# Nanobody edits against a MoaD/ThiS family protein

The target is a MoaD/ThiS family protein from a Thermoproteota archaeon.

Target sequence: MKVRFKLFSIFREEAGASEVVVQIPEGSTILDAVKELARVKPRLKKRLLNGDGTLKRGFHLMRDQRWPKPDEKVRDGDLIVIFPPVGGG

Starting nanobody, numbered sequentially along its chain: QVQLQESGGGLVQAGGSLRLSCAVSGSSGPIVFMGWYRQAPGKQREFVASIILGDIIIYRDSVKGRFTISRDNAKNTVYLQMNSLKPEDTAVYYCNAGIAIGSNIRAFPRYWGQGTQVTVSS

Modelled complex:
Amino acid sequence: MKVRFKLFSIFREEAGASEVVVQIPEGSTILDAVKELARVKPRLKKRLLNGDGTLKRGFHLMRDQRWPKPDEKVRDGDLIVIFPPVGGG
Amino acid sequence: QVQLQESGGGLVQAGGSLRLSCAVSGSSGPIVFMGWYRQAPGKQREFVASIILGDIIIYRDSVKGRFTISRDNAKNTVYLQMNSLKPEDTAVYYCNAGIAIGSNIRAFPRYWGQGTQVTVSS
């Protein structure tokens, strides 16, 4: 299934793209989708993931106008928005 | 109490334009997002556009290039400029906002306006 990431600010710059589509298995979670994003865009890995494979703090990840939990399932065609903390703007 | 008030709906010919406004009053925390949904008769409410944290803009694909969302931060007002309107854009348009409780943007209730009718005749 396909998941679309819209990337802003430093995330867009380091990915070299404002939008990245990833393919992941049916039944995958938010965290699984972020891991695949980090695999296809390796410069993002240290900004998105801790060494133990959990999500880093210090950025926002939004789906459906909500902050999803990392273990929530994604759906085919989901749009996930990634951007830096509010304090910058 | 938080209140959202839409205005600017109406009847317009296909190819025409309308500008919707939505003002937020009574808010007690930072506005996480403001945006627009729409609902046509017999259909589910669907996303149109939003501004997240004042500068992150998302559009439904079918309106991209025709609709422009903008925000006046001083007035806590969001606008939707709708150009090149088509009969399929006919719907009640609802303003939607997520407003944080206190300073923590991780916890925000969502609020809805009462809607403004947009009718596009062929």
């Amino acid at each position: 299934m396909k998941v679309r990431f819209k990337l802003f600010s430093i995330f867009r710059e380091e990915a070299g793209a404002s939008e990245v589509v990833v393919q992941i298995p049916e039944g995958s979670t938010i965290l699984d989708a972020v891991k695949e994003l980090a695999r296809v865009k390796p410069r993002l890995k240290k900004r998105l993931l801790n060494g133990d494979g959990t999500l880093k703090r210090g950025f926002h990840l939004m789906r459906d106008q909500r902050w999803p939990k990392p273990d929530e399932k994604v759906r085919d065609g989901d749009l996930i928005v990634i951007f830096p903390p509010v304090g910058g703007g | 109490q938080v209140q959202l008030q839409e205005s600017g709906g109406g009847l317009v010919q296909a190819g025409g334009s309308l500008r919707l406004s939505c003002a937020v009053s009574g808010s007690s925390g930072p506005i996480v997002f403001m945006g627009w949904y729409r609902q046509a008769p017999g259909k589910q409410r669907e996303f149109v556009a939003s501004i997240i944290l004042g500068d992150i803009i998302i559009y439904r694909d079918s309106v991209k290039g025709r609709f422009t969302i903008s925000r006046d931060n001083a007035k806590n007002t969001v606008y939707l400029q709708m150009n090149s309107l088509k009969p399929e854009d006919t719907a009640v348009y609802y303003c939607n906002a997520g407003i944080a409780i206190g300073s923590n943007i991780r916890a925000f209730p969502r609020y809805w306006g009462q809607g403004t009718q947009v009718t596009v005749s062929s």

All structures and effects on binding described here come from computation, not from experiment.

## Tryptophan in place of Val32, tyrosine in place of Ile105

This candidate is a poorer predicted binder than the starting nanobody. Originally, Val32 in CDR1 grazes target Met62 and Trp67, while Ile105 in CDR3 rests against target His60, Trp67 and Val86 and hydrogen-bonds to Trp67 through its backbone. The edited binder cannot be placed reliably. Two bulky rings may crowd this patch, and neither is kept.

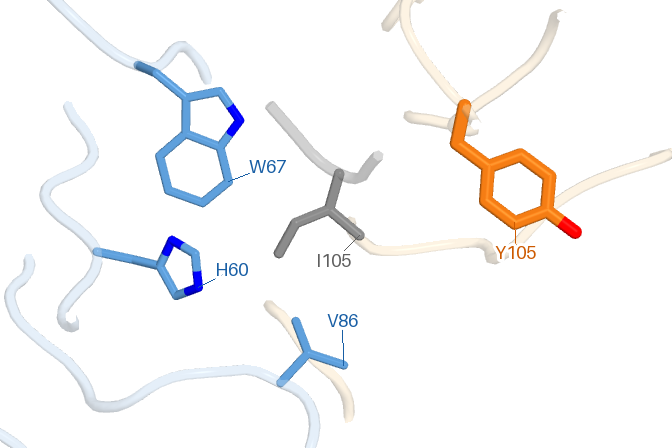
Tyrosine in place of Ile105, overlaid on the earlier pose, with the old side chain gray, the new one orange and target His60, Trp67 and Val86 blue. In every panel, a dashed line is a polar contact in that particular model; the text counts only contacts that most of the models share.

## Phenylalanine in place of Ile56, valine in place of Ile58

Predicted binding is reduced by this CDR2 pair. Both original isoleucines lean on target Phe8, with Ile56 also reaching target Phe83 and Ile58 reaching target Lys6 and Val81. No dependable model of the new complex shows what changes, and the starting design remains the running best.

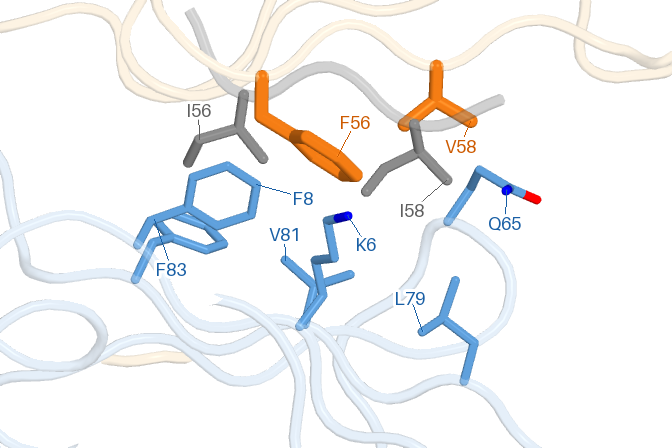
Phenylalanine in place of Ile56 and valine in place of Ile58, near target Lys6, Phe8, Val81 and Phe83.

## Valine in place of Asp55, phenylalanine in place of Ile56

The modelled interface improves, and both edits are carried forward. Binder Phe56 retains isoleucine's contacts with target Phe8 and Phe83 and extends to Pro84 and Val86, a nonpolar surface suited to a broad ring. Binder Val55 brushes target Val86, where aspartate had no stable partner, although binder Ile105 leaves target His60. The wider coverage, the removal of a charge, or both could account for the gain.

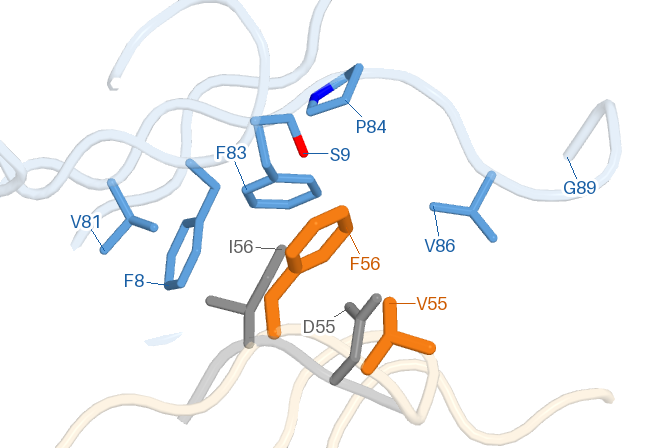
Valine in place of Asp55 and phenylalanine in place of Ile56, near target Phe8, Phe83, Pro84 and Val86.

## Alanine in place of Ser103

Predicted binding is essentially unchanged, and serine stays. Neither residue at this CDR3 position engages the target consistently, so the hydroxyl probably contributes little to the interface.

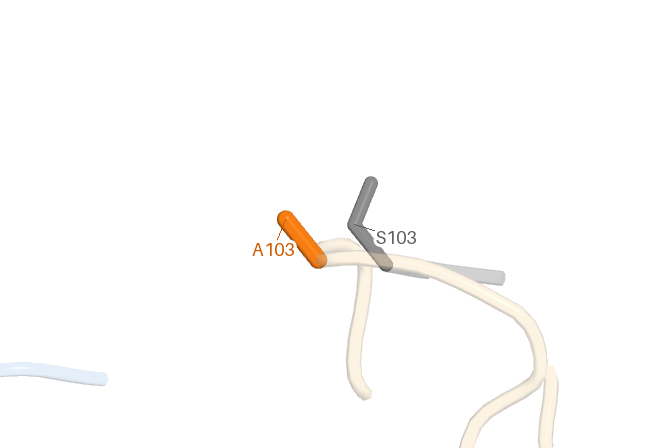
Alanine in place of Ser103, with no target residue near enough to draw.

## Phenylalanine in place of Ile52

This edit is predicted to diminish binding sharply and is dropped. Ile52 in CDR2 nestles against target Met62 and Phe83, whereas the candidate has no clear binding orientation. Both side chains are hydrophobic, which suggests that the ring's size or shape is the problem.

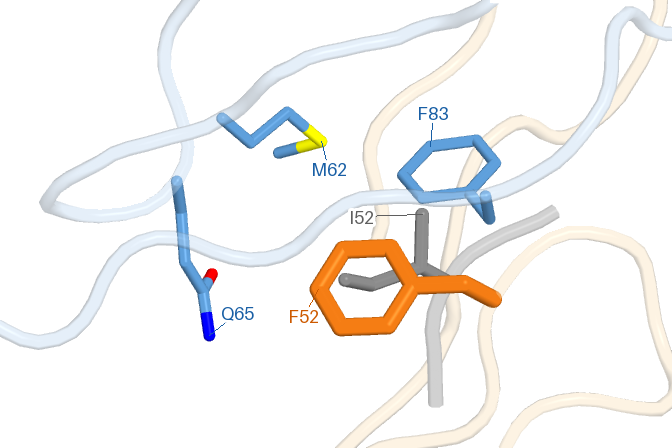
Phenylalanine in place of Ile52, beside target Met62, Gln65 and Phe83.

## Leucine in place of Arg110

The candidate is about as good a predicted binder as the running best and is not adopted. Arg110 in CDR3 only skims target Asp64, Gln65 and Arg66. Leucine removes a like charge near that target arginine and settles against it, while hydrogen bonds form from binder Tyr37 to target Gln65 and from the binder's Phe108 backbone to target Arg66. The contacts do not explain why no gain follows.

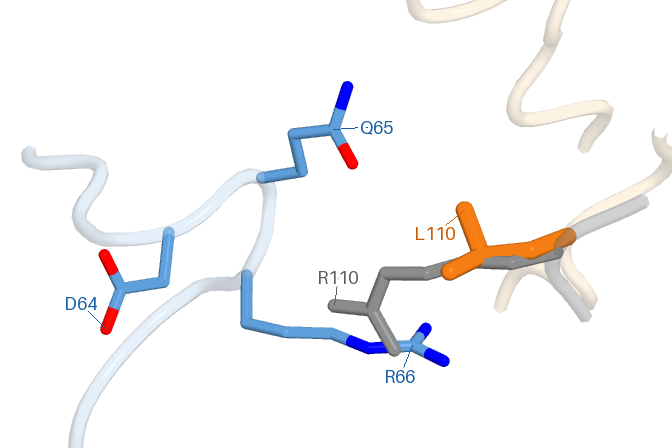
Leucine in place of Arg110, beside target Asp64, Gln65 and Arg66.

## Arginine in place of Pro30

This CDR1 edit is predicted to boost binding and joins the running best. Proline makes no lasting contact, but arginine hydrogen-bonds to the backbone of target Val86. The target ends in a run of glycines just beyond, and a long hydrogen-bond donor plausibly suits the accessible carbonyls of such a tail.

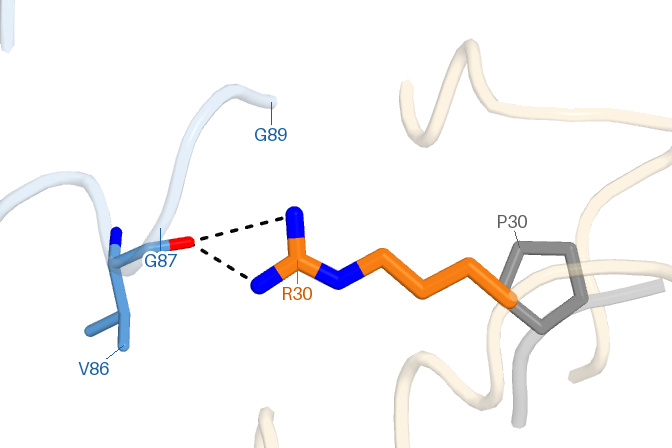
Arginine in place of Pro30, with target Val86, Gly87 and Gly89.

## Arginine in place of Leu53

Predicted binding is improved, so this CDR2 edit is kept. Leucine lies against target Phe83 and Val86. Arginine gives up the first contact, retains the second and adds a hydrogen bond to the target's Gly87 backbone, apparently putting both its nonpolar stem and its polar tip to use. Elsewhere, binder Tyr37 meets target Gln65 and binder Ile105 meets target Gly89, while binder Ser50 loses its hydrogen bond to Gln65.

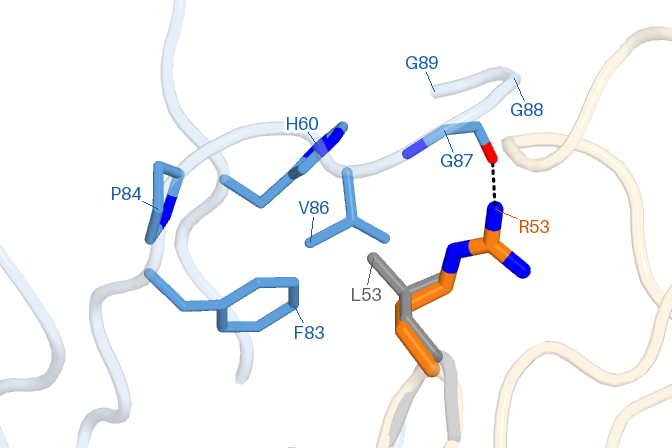
Arginine in place of Leu53, with target Phe83 and Val86 through Gly89.

## Histidine in place of Phe56

The modelled interface deteriorates severely, and phenylalanine stays. Its ring spans target Phe8, Phe83, Pro84 and Val86, but with histidine the binder's placement is uncertain. A smaller, more polar ring is probably a poor match for this hydrophobic patch.

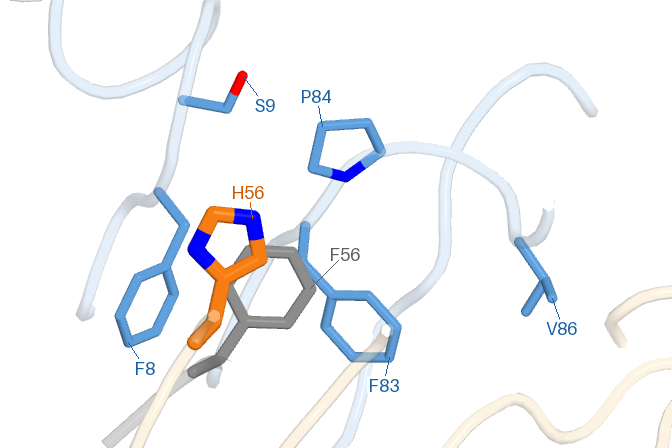
Histidine in place of Phe56, among target Phe8, Phe83, Pro84 and Val86.

## Histidine in place of Arg30, leucine in place of Ile105

Together these edits are predicted to diminish binding, and neither is retained. In the running best, Arg30 now hydrogen-bonds to the backbone of target Gly88, while the shorter histidine finds no regular partner. Binder Leu105 preserves the contact with target Gly89 and adds a backbone hydrogen bond to target Trp67. The lost link to the tail is the likelier cause, though the edits are not tested separately.

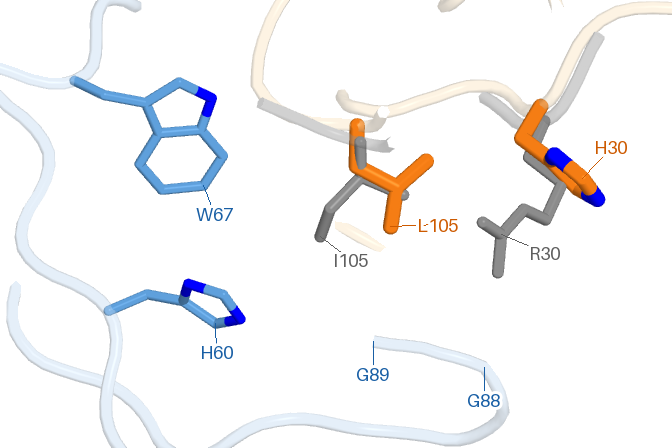
Histidine in place of Arg30 and leucine in place of Ile105, with target His60, Trp67, Gly88 and Gly89.

## Valine in place of Ile58, leucine in place of Ala107

This candidate is a better predicted binder and becomes the running best. Valine touches target Phe8 and Val81 just as isoleucine does, and CDR3 position 107 has no persistent contact before or after. Binder Val32 closes onto target Trp67, while binder Asn96 and Phe108 lose contacts with target Gln65. These shifts offer no clear explanation. Val58 also appears in an earlier, poorer pair, so it cannot be credited alone.

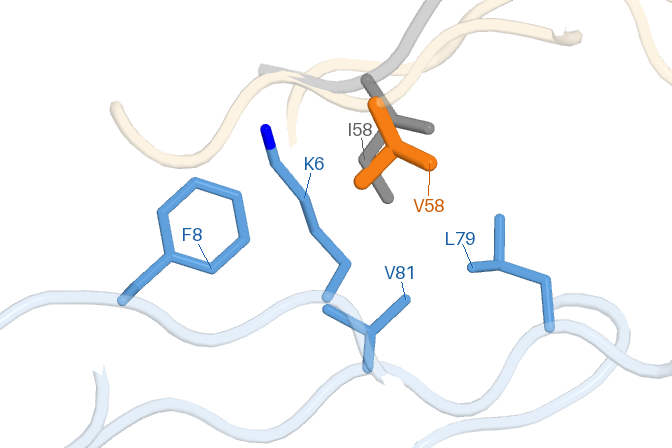
Valine in place of Ile58, near target Lys6, Phe8, Leu79 and Val81.

## Methionine in place of Val32

Predicted binding is reduced, leaving valine in CDR1. Both side chains sit against target Trp67, but the backbone hydrogen bond to that tryptophan passes from binder Arg106 to Ile105, and binder Asn96 and Phe108 regain target Gln65. The longer methionine may nudge CDR3 into a less favorable arrangement, although the contacts do not settle this.

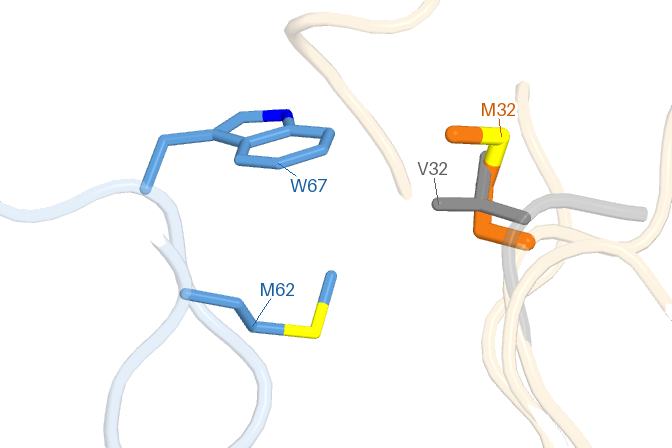
Methionine in place of Val32, beside target Met62 and Trp67.

## Isoleucine in place of Phe56

Restoring the starting residue gives a much poorer predicted binder, which is discarded. The ring covering target Phe8, Phe83, Pro84 and Val86 is gone, and no trustworthy pose emerges. Isoleucine reaches only the two target phenylalanines in the starting design, so the running best seems to depend on the ring's extra breadth.

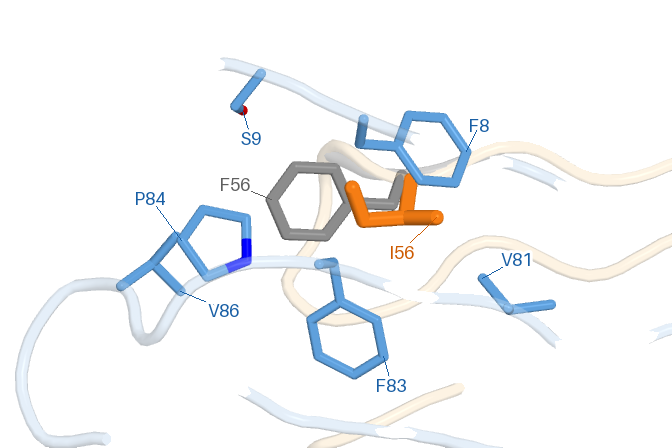
Isoleucine in place of Phe56, overlaid on the earlier pose with target Phe8, Phe83, Pro84 and Val86.

## Threonine in place of Ser50, methionine in place of Arg53

With these CDR2 edits the modelled interface deteriorates, so both are dropped. Threonine, like serine, makes only glancing contact with target Gln65. Methionine lies against target Phe83 and Val86, as leucine did, but cannot supply arginine's hydrogen bonds to the target's Gly87 and Gly89 backbone. Binder Arg30 also shifts from target Gly88 to Val86, and binder Ile105 leaves target Gly89. A looser hold on the tail probably outweighs new hydrogen bonds to target Gln65 and Trp67.

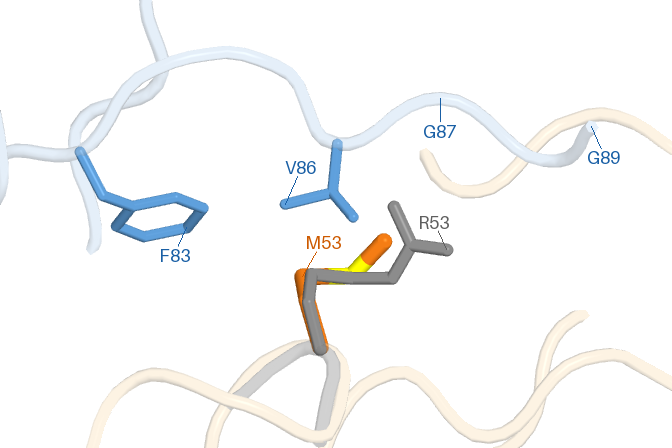
Methionine in place of Arg53, with target Phe83, Val86, Gly87 and Gly89.

## Phenylalanine in place of Ile52, proline in place of Arg106

Predicted binding is greatly reduced, and the running best stands. There, Ile52 contacts target Met62 and Phe83, while Arg106 in CDR3 lies along target Trp67 and makes a backbone hydrogen bond to it. The candidate's contacts cannot be assigned reliably. Proline restricts the backbone and lacks an amide hydrogen, but Phe52 alone already causes a large predicted loss, so proline's share is unknown.

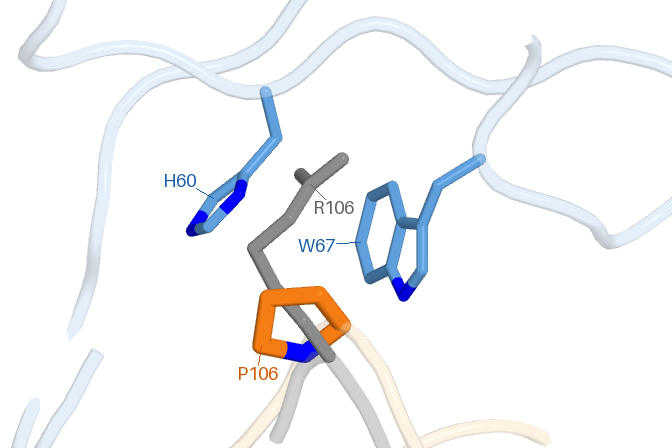
Proline in place of Arg106, overlaid on the earlier pose with target His60 and Trp67.

## Proline in place of Ile52, lysine in place of Arg53

This pair is predicted to diminish binding greatly and is set aside. The binder has no well-defined placement. Proline may distort CDR2 where isoleucine meets target Met62 and Phe83, and lysine may bridge target Gly87 and Gly89 less readily than arginine's forked tip. The two effects cannot be separated.

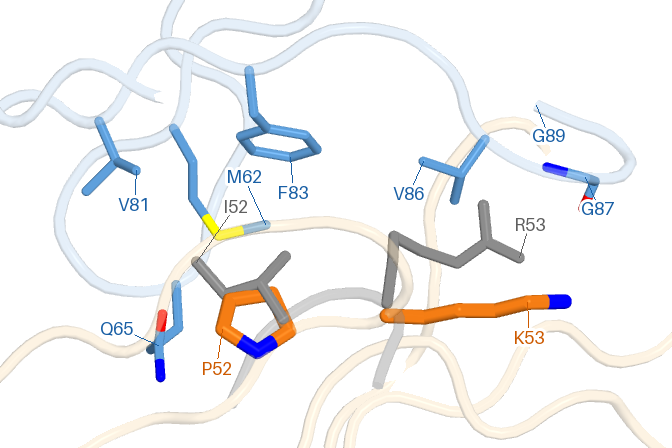
Proline in place of Ile52 and lysine in place of Arg53, overlaid on the earlier pose with target Met62, Phe83, Gly87 and Gly89.

## Alanine in place of Ile52

The result is a far poorer predicted binder, so isoleucine stays. The new pose is unresolved, but a methyl group probably cannot fill the space against target Met62 and Phe83. Together with the phenylalanine result, this suggests a site that needs a close fit.

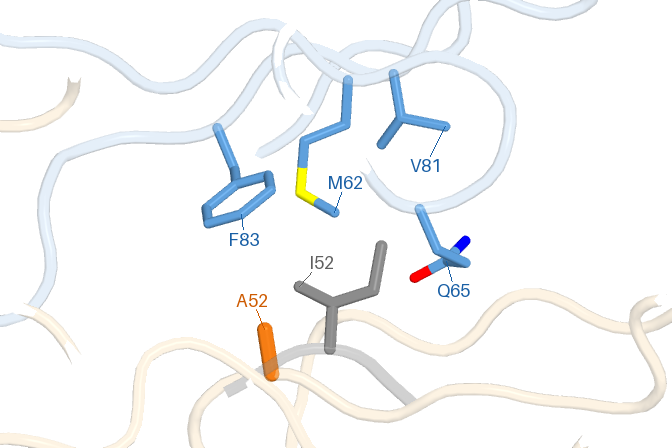
Alanine in place of Ile52, near target Met62, Gln65, Val81 and Phe83.

## Proline in place of Ile52, alanine in place of Val58

The modelled interface deteriorates drastically, and neither edit is kept. Binder Ile52 and Val58 normally cover target Met62 and Phe83, and target Phe8 and Val81, respectively. No credible pose remains after both are changed. Alanine may leave a gap, but every candidate lacking Ile52 fares very badly, so proline could be enough to explain the loss.

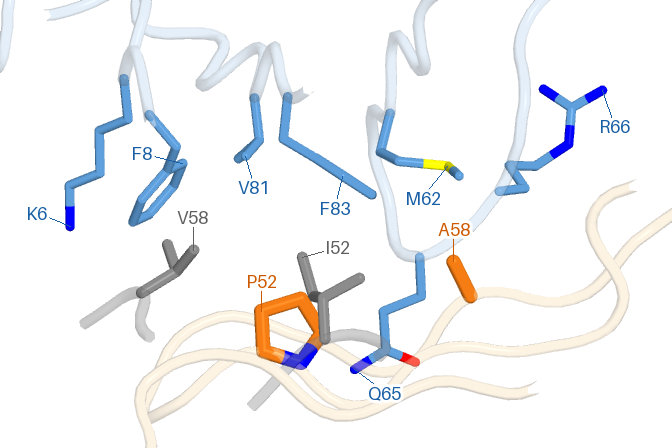
Proline in place of Ile52 and alanine in place of Val58, near target Phe8, Met62, Val81 and Phe83.

## The edits carried forward

The overall best design carries Arg30, Arg53, Val55, Phe56, Val58 and Leu107. It is a far better predicted binder than the start, and its interface is modelled with confidence.

Final sequence: QVQLQESGGGLVQAGGSLRLSCAVSGSSGRIVFMGWYRQAPGKQREFVASIIRGVFIVYRDSVKGRFTISRDNAKNTVYLQMNSLKPEDTAVYYCNAGIAIGSNIRLFPRYWGQGTQVTVSS

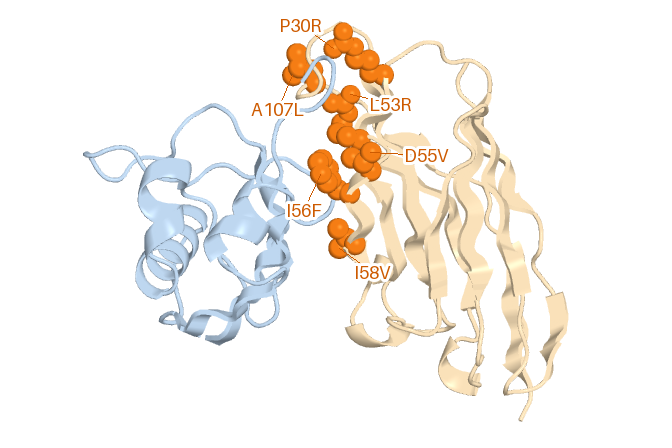
The whole final complex, with the target pale blue, the binder pale orange and side chains that differ from the start as orange spheres.

## What this target wants from a binder

The predictions favor a closely fitted hydrophobic core in CDR2: isoleucine at 52 against target Met62 and Phe83, phenylalanine at 56 across target Phe8, Phe83, Pro84 and Val86, and a branched nonpolar residue at 58 against target Phe8 and Val81. They also favor arginines at binder positions 30 and 53, which hydrogen-bond to the backbone of the target's glycine tail.

Around this core, binder Val32, Ile105, Arg106 and Phe108 gather on target Trp67, and binder Phe33 and Tyr37 meet target Gln65. Framework Asp61 and Lys64, never edited, form salt bridges with target Arg4 and Glu19, respectively.

The predictions argue most strongly against enlarging or shrinking binder Ile52 and against histidine or isoleucine at 56. They also disfavor methionine at 32 and, on evidence from paired edits, giving up either arginine that holds the tail.